# Side-chain changes in a nanobody modelled against a Bacteroides DUF1579 protein

The target is a DUF1579 domain-containing protein from Bacteroides. Its site lies mostly on strands, where aromatic side chains mix with aliphatic, polar and charged ones, and takes in charged loop residues as well.

Target sequence: MKNLFLSTMIILSMLLGTSEMRAQTTEAQLNQVELLKQYFGTWKSDYKDTTYVFVMTAYGKGMQVNFKASTKGKVIWQCKQVWGYDKESDKILGMLLNRASSSTSFYVSWFISKNVNETIEYVVRNDGKLEKTNSQWKEDFKSRDMFIQSHMINNKTVSMRTFMRVK

Starting nanobody sequence: QVQLQESGGGLVQPGGSLRLSCTASESISSLLYIGWYRQISGKERELVARIYTIDGDTDYSDSVKGRFTITRDNTKNTVYLQMNSLKRGDTAVYYCNALKMISFSIIEIWGQGTQVTVSS

Structure prediction before any mutation:
């Protein structure tokens, strides 16, 4: 009489269960609300004679952002953004209002790993429906004090910028 | 996405004039600034002139002040560089240049360039 077959089935069942638990554990590490906190603070990037400053502050489970771009001490661009966590999609939804124009941008953002956030853009069509554009952004937190922002159009990187936290 | 198309370069005698045009593929009022750089052979690109779109203020390099004038036509999405009293030292490739803000990024846009040659 061999009980070896019964033991083998129990071991195999345990291995299958551990595989599913590991996948679930990996997904649970991507808490979007917690990961969003990496943005909080003031961030600076310089490009030629232009200085680009974000002030990102908590608001509920989301954040609000103030932007300025300045050239030779002159503010040449300002905008405000609001970003909110949406439980149903598990995404961070954003809207951007600039001071100088009537255009409004809508965004969907989420962390794809502990250090990397992706953002896609939507526009409103004439029929009132949302349409995804060809733009996307990636922000890669290299440390607590540094992220690299990439802009892609049709999956091709068209710009990269390094942002440093201001102490 | 934003494309810049230059025209108006060419050959001119010292003391002559040229007018460069740059047409953007979208409204220039959506840009942070639009203007012109030039590259003199063997040198790095240098600012010539630009217009800040928020208020229409202008910025000129010292070497062209009083000789060059930048203007815009928002209805044609076009900026112009009127170049007067041209000198041999103005010989360069002239590039249209703009900055655009998208979300958290600044995107720099360049035209293909147009040759200006000032020779006797």
């Amino acid at each position: 009489m061999k009980n070896l077959f019964l033991s083998t089935m129990i071991i195999l069942s345990m291995l299958l269960g551990t595989s599913e638990m590991r996948a679930q554990t990996t997904e649970a590490q991507l808490n979007q609300v917690e990961l969003l906190k990496q943005y909080f603070g003031t961030w600076k990037s310089d490009y030629k004679d232009t200085t680009y400053v974000f002030v990102m502050t908590a608001y509920g489970k989301g954040m609000q952002v103030n932007f300025k771009a300045s050239t030779k001490g002159k503010v040449i661009w300002q905008c405000k953004q609001v970003w909110g966590y949406d439980k149903e999609s598990d995404k961070i939804l954003g809207m951007l209002l600039n001071r100088a124009s009537s255009s409004t941008s809508f965004y969907v953002s989420w962390f794809i790993s502990k250090n990397v956030n992706e953002t896609i853009e939507y526009v409103v069509r004439n029929d009132g429906k949302l349409e995804k554009t060809n733009s996307q952004w990636k922000e890669d937190f290299k440390s607590r004090d540094m992220f690299i922002q990439s802009h892609m159009i049709n999956n091709k990187t068209v710009s990269m910028r390094t942002f440093m936290r201001v102490k | 996405q934003v494309q810049l198309q230059e025209s108006g370069g060419g050959l001119v005698q010292p003391g002559g004039s040229l007018r460069l045009s740059c047409t953007a593929s979208e409204s220039i009022s959506s840009l942070l600034y639009i203007g012109w750089y030039r590259q003199i052979s063997g040198k790095e690109r240098e600012l010539v002139a630009r217009i800040y779109t928020i208020d229409g203020d202008t910025d000129y390099s010292d070497s062209v002040k009083g000789r060059f004038t930048i203007t815009r036509d928002n209805t044609k999405n076009t900026v112009y560089l009127q170049m007067n009293s041209l000198k041999r030292g103005d010989t360069a490739v002239y590039y249209c240049n703009a900055l655009k803000m998208i979300s958290f990024s600044i995107i720099e846009i360049w035209g293909q360039g147009t040759q200006v040659t000032v020779s006797s």

Residues are numbered sequentially along each chain, not by an antibody scheme. All structures are computed, and every statement about binding is a prediction from scoring a modelled interface, not a measurement. Each design is made from and compared with the working design, the best one so far.

## Design 1: S to V at position 105

In CDR3, binder S105 hydrogen-bonds to target W137. With valine in its place, predicted binding is weaker. The complex cannot be modelled reliably, so a need for the serine hydroxyl is only a tentative inference.

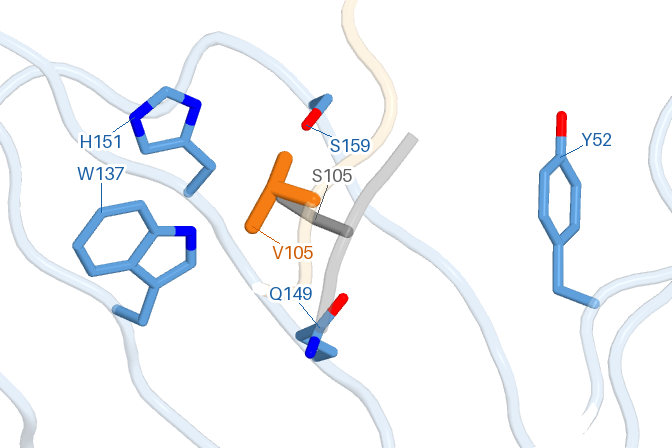
S to V at position 105, with the old side chain gray, the new one orange, and target residues including W137 and H151 blue. Throughout, dashed lines are the polar contacts of just the one model drawn; the discussion ignores those that don't recur across predictions.

## Design 2: D to L at position 57

Binder D57, in CDR2, forms a salt bridge with target K74. Changing it to leucine decreases predicted affinity. Leucine rests against K74 without pairing with its charge, and binder L32 loses contact with target I76. Either loss may contribute, so the acid itself need not be essential.

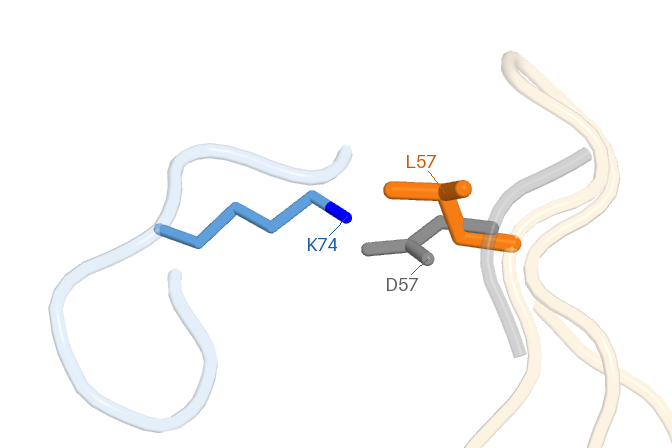
D to L at position 57, beside target K74.

## Design 3: D to Q at position 57 and E to Y at position 108

Binder D57 pairs with target K74, while E108 in CDR3 lies against target Y47, hydrogen-bonds to it and forms a salt bridge with target K48. The design with glutamine and tyrosine is inferior by the score.

Q57 hydrogen-bonds to K74, and Y108 contacts target Y47 and R161 and hydrogen-bonds to target T50 and Y52. These contacts apparently fail to make up for the lost salt bridges, which include that of binder D59 with target K72.

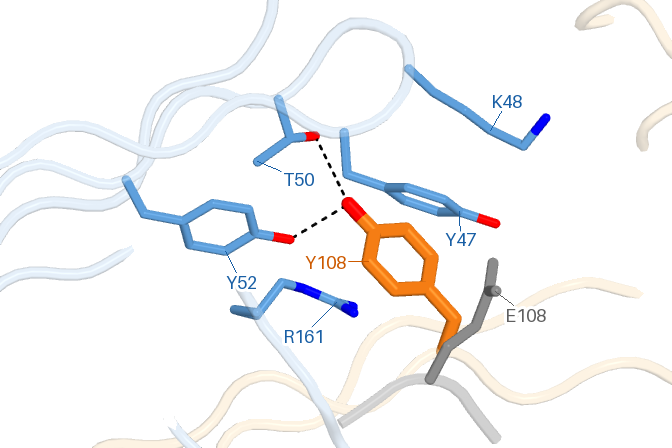
E to Y at position 108, among target Y47, K48, T50, Y52 and R161.

## Design 4: M to L at position 101 and F to N at position 104

In CDR3, M101 contacts target F67 and W77, while F104 sits against target F54 and W83 and makes a backbone hydrogen bond to target Q149. With leucine and asparagine, predicted binding is about the same.

L101 keeps the W77 contact, N104 only grazes target Q81 and W137, and binder S103 leaves target Y107. The contacts do not explain why these losses cost so little. Neither change is kept.

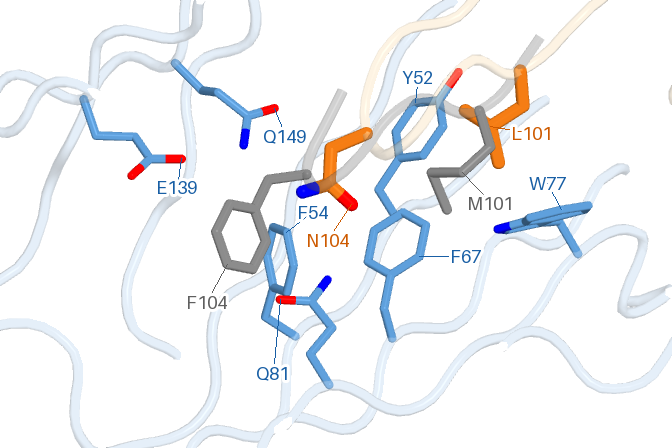
M to L at position 101 and F to N at position 104, near target F54, F67, W77 and Q81.

## Design 5: F to L at position 104 and I to L at position 107

Binder F104 lies against target F54 and W83, and I107, also in CDR3, brushes target H151 and S159. Leucine at both positions leaves predicted affinity essentially unchanged, and the working design stays.

L104 retains the backbone bond to target Q149 and contacts target W83, Y107, T119 and W137, while L107 meets target V158. Position 104 appears not to require an aromatic ring.

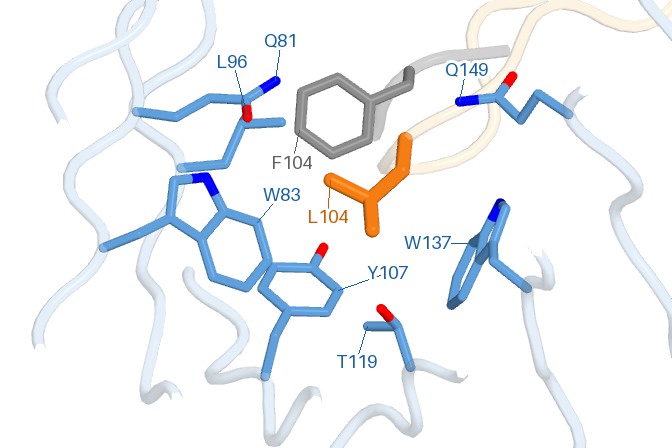
F to L at position 104, among target W83, Y107, T119, W137 and Q149.

## Design 6: L to T at position 99 and E to Q at position 108

Binder L99, in CDR3, has only marginal contact with target T50, whereas E108 engages target Y47 and K48. Predicted binding is weaker with threonine and glutamine. Neither new residue holds a lasting contact with the target. Glutamate's lost interactions are a plausible cause, although the change at 99 may share responsibility.

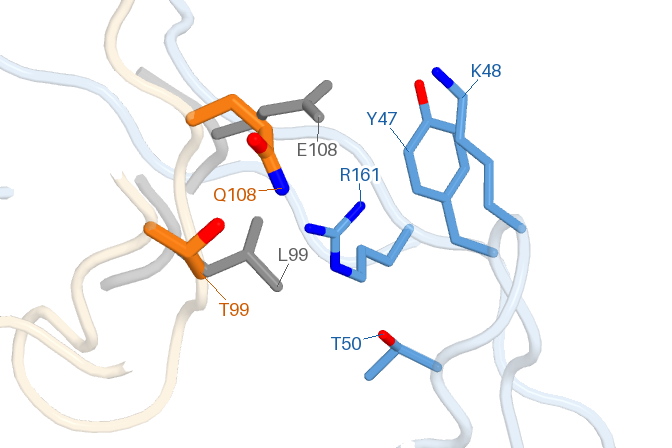
L to T at position 99 and E to Q at position 108, near target Y47, K48 and T50.

## Design 7: I to L at position 107

Binder I107, which skims target H151 and S159, now changes alone. The result is level with the working design by the score and is not kept. L107 reaches target V158 and binder S105 settles against target W137, which suggests that extra packing here adds little.

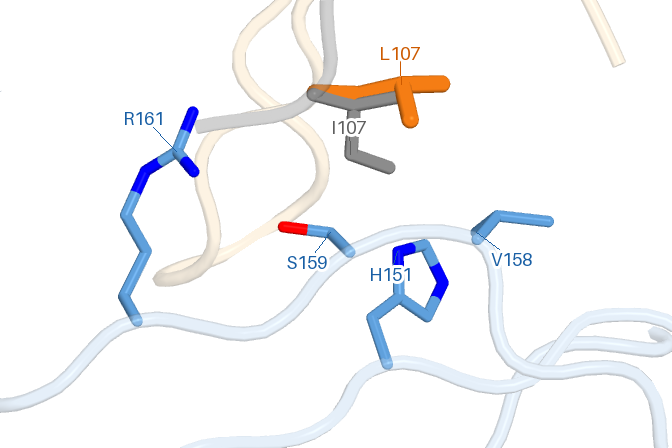
I to L at position 107, near target H151, V158 and S159.

## Design 8: L to Q at position 32 and D to P at position 57

Binder L32, in CDR1, rests on target I76 and W77, and D57 pairs with target K74. With glutamine and proline, predicted affinity holds roughly steady, and neither is carried forward.

Q32 covers the same residues as leucine, and P57 lies against K74. Binder I106 gains packing with target R161, while S103 loses target Y107. The salt bridge at 57 thus seems dispensable in this combination.

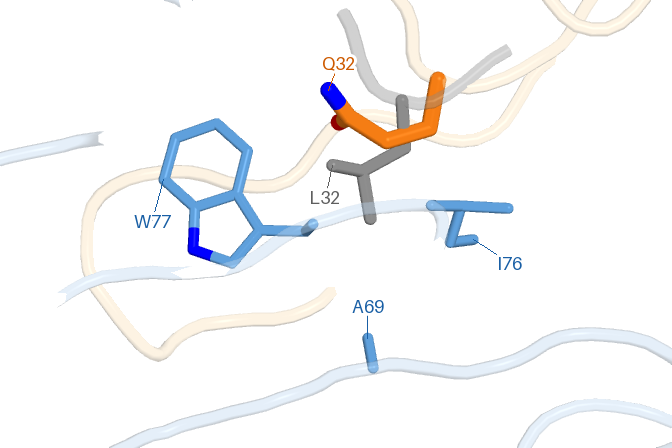
L to Q at position 32, beside target A69, I76 and W77.

## Design 9: L to F at position 32 and I to R at position 54

Binder L32 contacts target I76 and W77, and I54 in CDR2 lightly touches the same I76. Introducing phenylalanine and arginine decreases predicted affinity. No dependable model of the complex emerges. Larger side chains may crowd the surface around I76, but their separate effects are unknown.

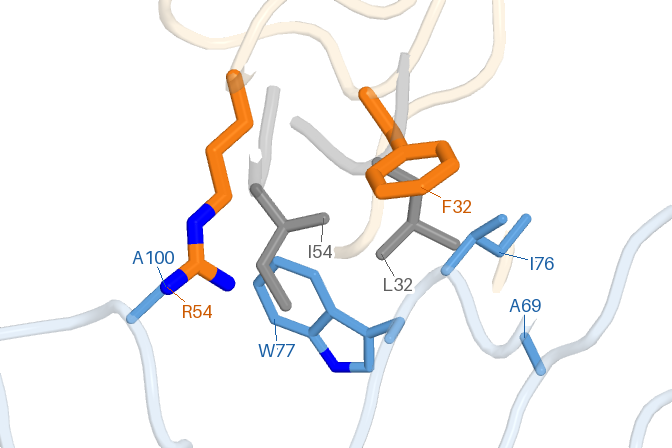
L to F at position 32 and I to R at position 54, near target A69, I76 and W77.

## Design 10: L to W at position 32

Tryptophan replaces binder L32, which sits on target I76 and W77. This design is inferior by the score, and its placement on the target is uncertain. Taken with the glutamine and phenylalanine designs, the result suggests that position 32 tolerates polarity better than bulk.

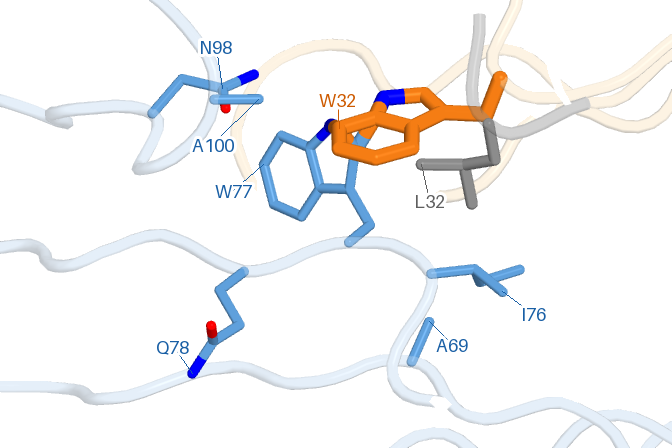
L to W at position 32, near target I76, W77, Q78 and N98.

## Design 11: R to S at position 50

Binder R50, in CDR2, forms a salt bridge with target D49 but also lies near the like charge of target K72. Predicted binding is weaker with serine, which makes no persistent target contact. The attraction to D49 probably outweighs any repulsion from K72.

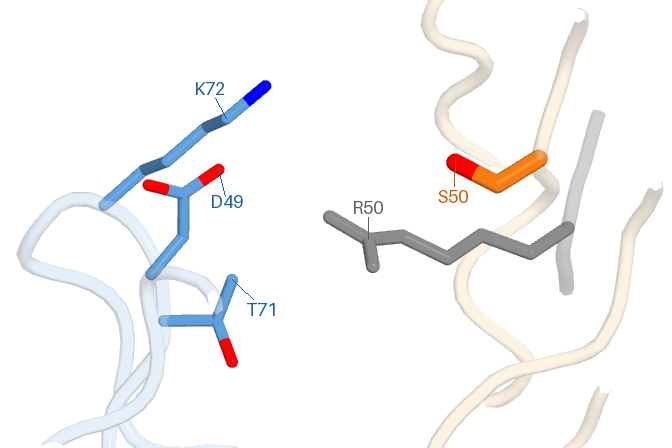
R to S at position 50, near target D49, T71 and K72.

## Design 12: S to Y at position 105 and I to V at position 106

Binder S105 hydrogen-bonds to target W137, and its neighbour I106 contacts target Y52 and makes a backbone hydrogen bond to target R161. Predicted affinity decreases with tyrosine and valine. The model is too uncertain to show new contacts. Tyrosine may be too large for the serine's space, though an effect of valine cannot be excluded.

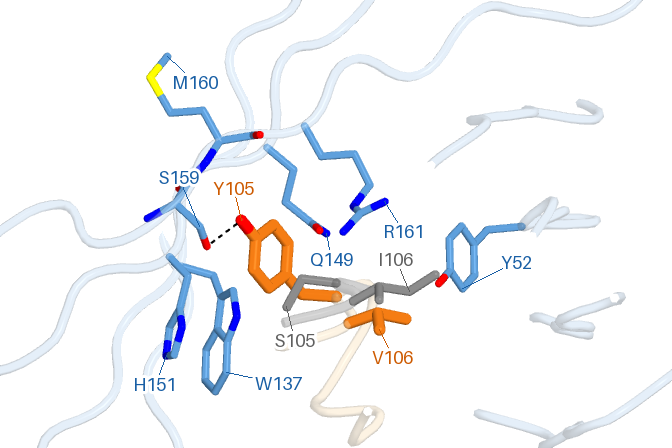
S to Y at position 105 and I to V at position 106, near target Y52, W137, H151 and R161.

## Design 13: S to A at position 105

Alanine removes the hydroxyl from binder S105, the hydrogen-bond partner of target W137. By the score, the design is inferior. A105 still touches W137, but the bond is gone. Since valine also lowers predicted affinity, this position likely favors a side chain that is both small and able to hydrogen-bond.

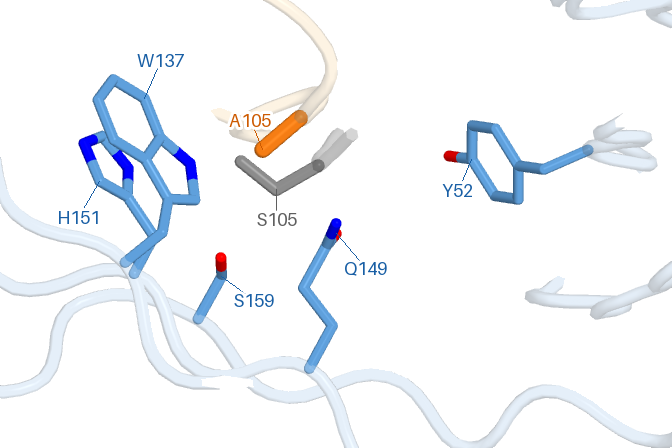
S to A at position 105, near target W137, Q149 and H151.

## Design 14: I to A at position 106

Binder I106 lies against target Y52, with a backbone hydrogen bond to target R161. With alanine, predicted binding is far stronger, and this becomes the working design.

A106 still contacts target Y52, but its backbone bond now goes to target S159. Elsewhere, binder Y33 gains contact with target I76, and binder Y52 with target K74. The smaller side chain may let CDR3 reseat and bring the other loops closer to the target.

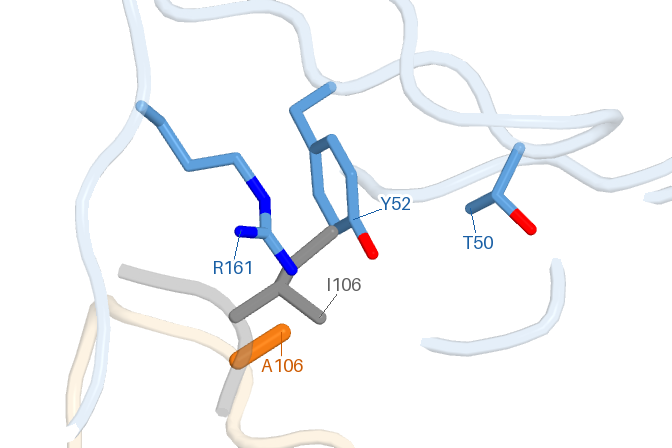
I to A at position 106, near target T50, Y52 and R161.

## Design 15: S to G at position 103 and F to R at position 104

In the new working design, CDR3 residue S103 hydrogen-bonds to target Y107 and E121 and rests on target Y107 and W137. Binder F104 contacts target F54, F67, L96, Y107 and W137. Predicted affinity increases with glycine and arginine, and both are carried forward.

G103 makes only glancing contacts, while R104 lies along target W83, Y107, T119 and W137 and forms a salt bridge with target E139. Binder I102 gains target I153 and I107 gains target H151, while M101 loses target F67 and S105 loses its packing against H151. Arginine plausibly suits an aromatic surface with an acid nearby, and glycine may help the loop adjust, but neither change is tested alone.

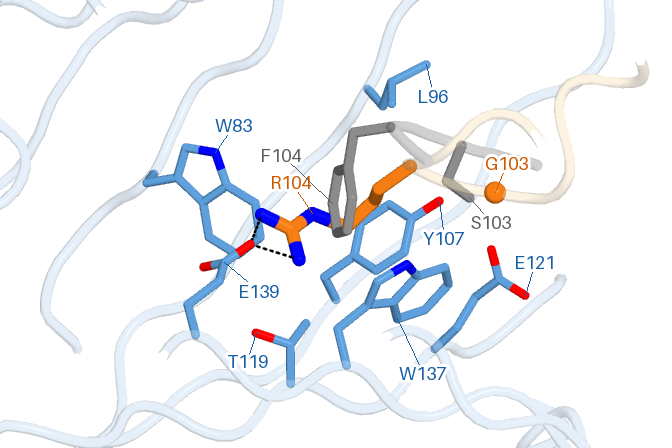
S to G at position 103 and F to R at position 104, among target W83, Y107, E121, W137 and E139.

## Design 16: L to R at position 32 and L to Q at position 99

Binder L32 sits on target I76 and W77, and L99 just reaches target Y52 and I76. With arginine and glutamine, predicted binding is far weaker, and the working design stays. The nanobody cannot be placed with confidence. A long, charged residue may fit poorly at 32, or L99 may support the shape of CDR3.

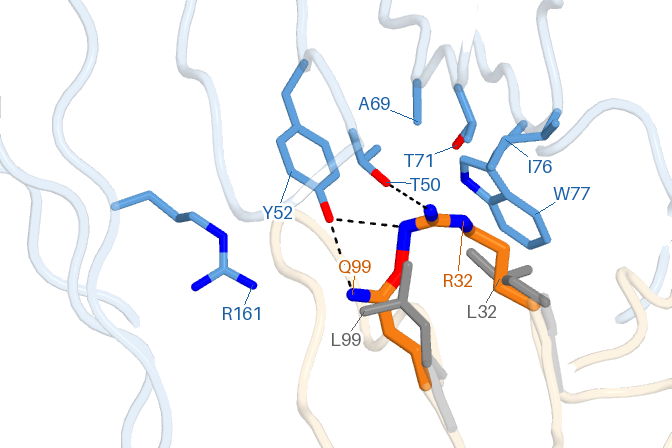
L to R at position 32 and L to Q at position 99, near target Y52, I76 and W77.

## Design 17: Y to T at position 33 and M to S at position 101

Binder Y33, in CDR1, contacts target I76, and M101 contacts target W77. The design with threonine and serine is superior by the score and becomes the working design.

T33 only brushes I76, S101 stays against W77, and binder A106 now reaches W77 too. Reduced bulk may let CDR3 close around this tryptophan, although the gain cannot be assigned to either change.

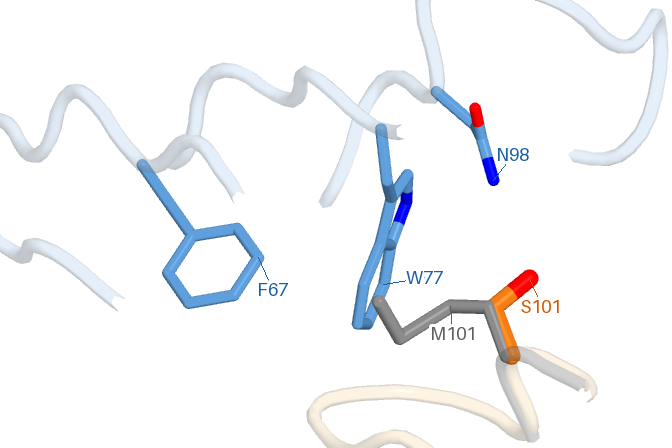
M to S at position 101, near target F67, W77 and N98.

## The final design

Design 17 is the best overall, with a confidently modelled interface and far stronger predicted binding than the starting nanobody. It carries Y to T at position 33, M to S at position 101, S to G at position 103, F to R at position 104 and I to A at position 106.

Final sequence: QVQLQESGGGLVQPGGSLRLSCTASESISSLLTIGWYRQISGKERELVARIYTIDGDTDYSDSVKGRFTITRDNTKNTVYLQMNSLKRGDTAVYYCNALKSIGRSAIEIWGQGTQVTVSS

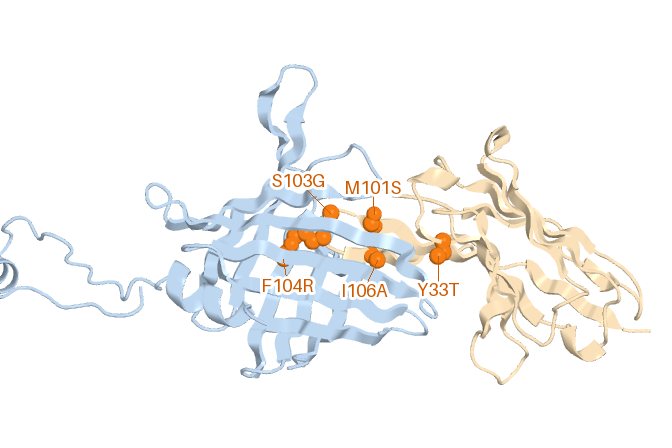
The whole final complex, with the target pale blue, the binder pale orange and side chains that differ from the start as orange spheres.

## What this target wants from a binder

In CDR3, the predictions favor small residues around a long, positive one. The clearest preference is for alanine over isoleucine at 106, against target Y52 and W77. Arginine at 104, favored together with glycine at 103, spans target W83, Y107 and W137 and pairs with E139. Serine at 105 hydrogen-bonds to target W137 and H151, and aliphatic residues at 102 and 107 cover target H151, I153 and V158. Serine at 101 is favored together with threonine at 33.

Around this core, the models favor complementary charges: binder R50 with target D49, binder D55 and D57 with target K74, binder D59 with target K72, and binder E108 with target K48. Binder Y52 and a leucine-sized residue at 32 cover the region around target I76.

The predictions argue against replacing S105, shortening R50 to serine, or placing leucine at 57 or a bulky residue at 32. They also disfavor a neutral residue at 108 and a polar one at 99, though that evidence comes only from combined changes.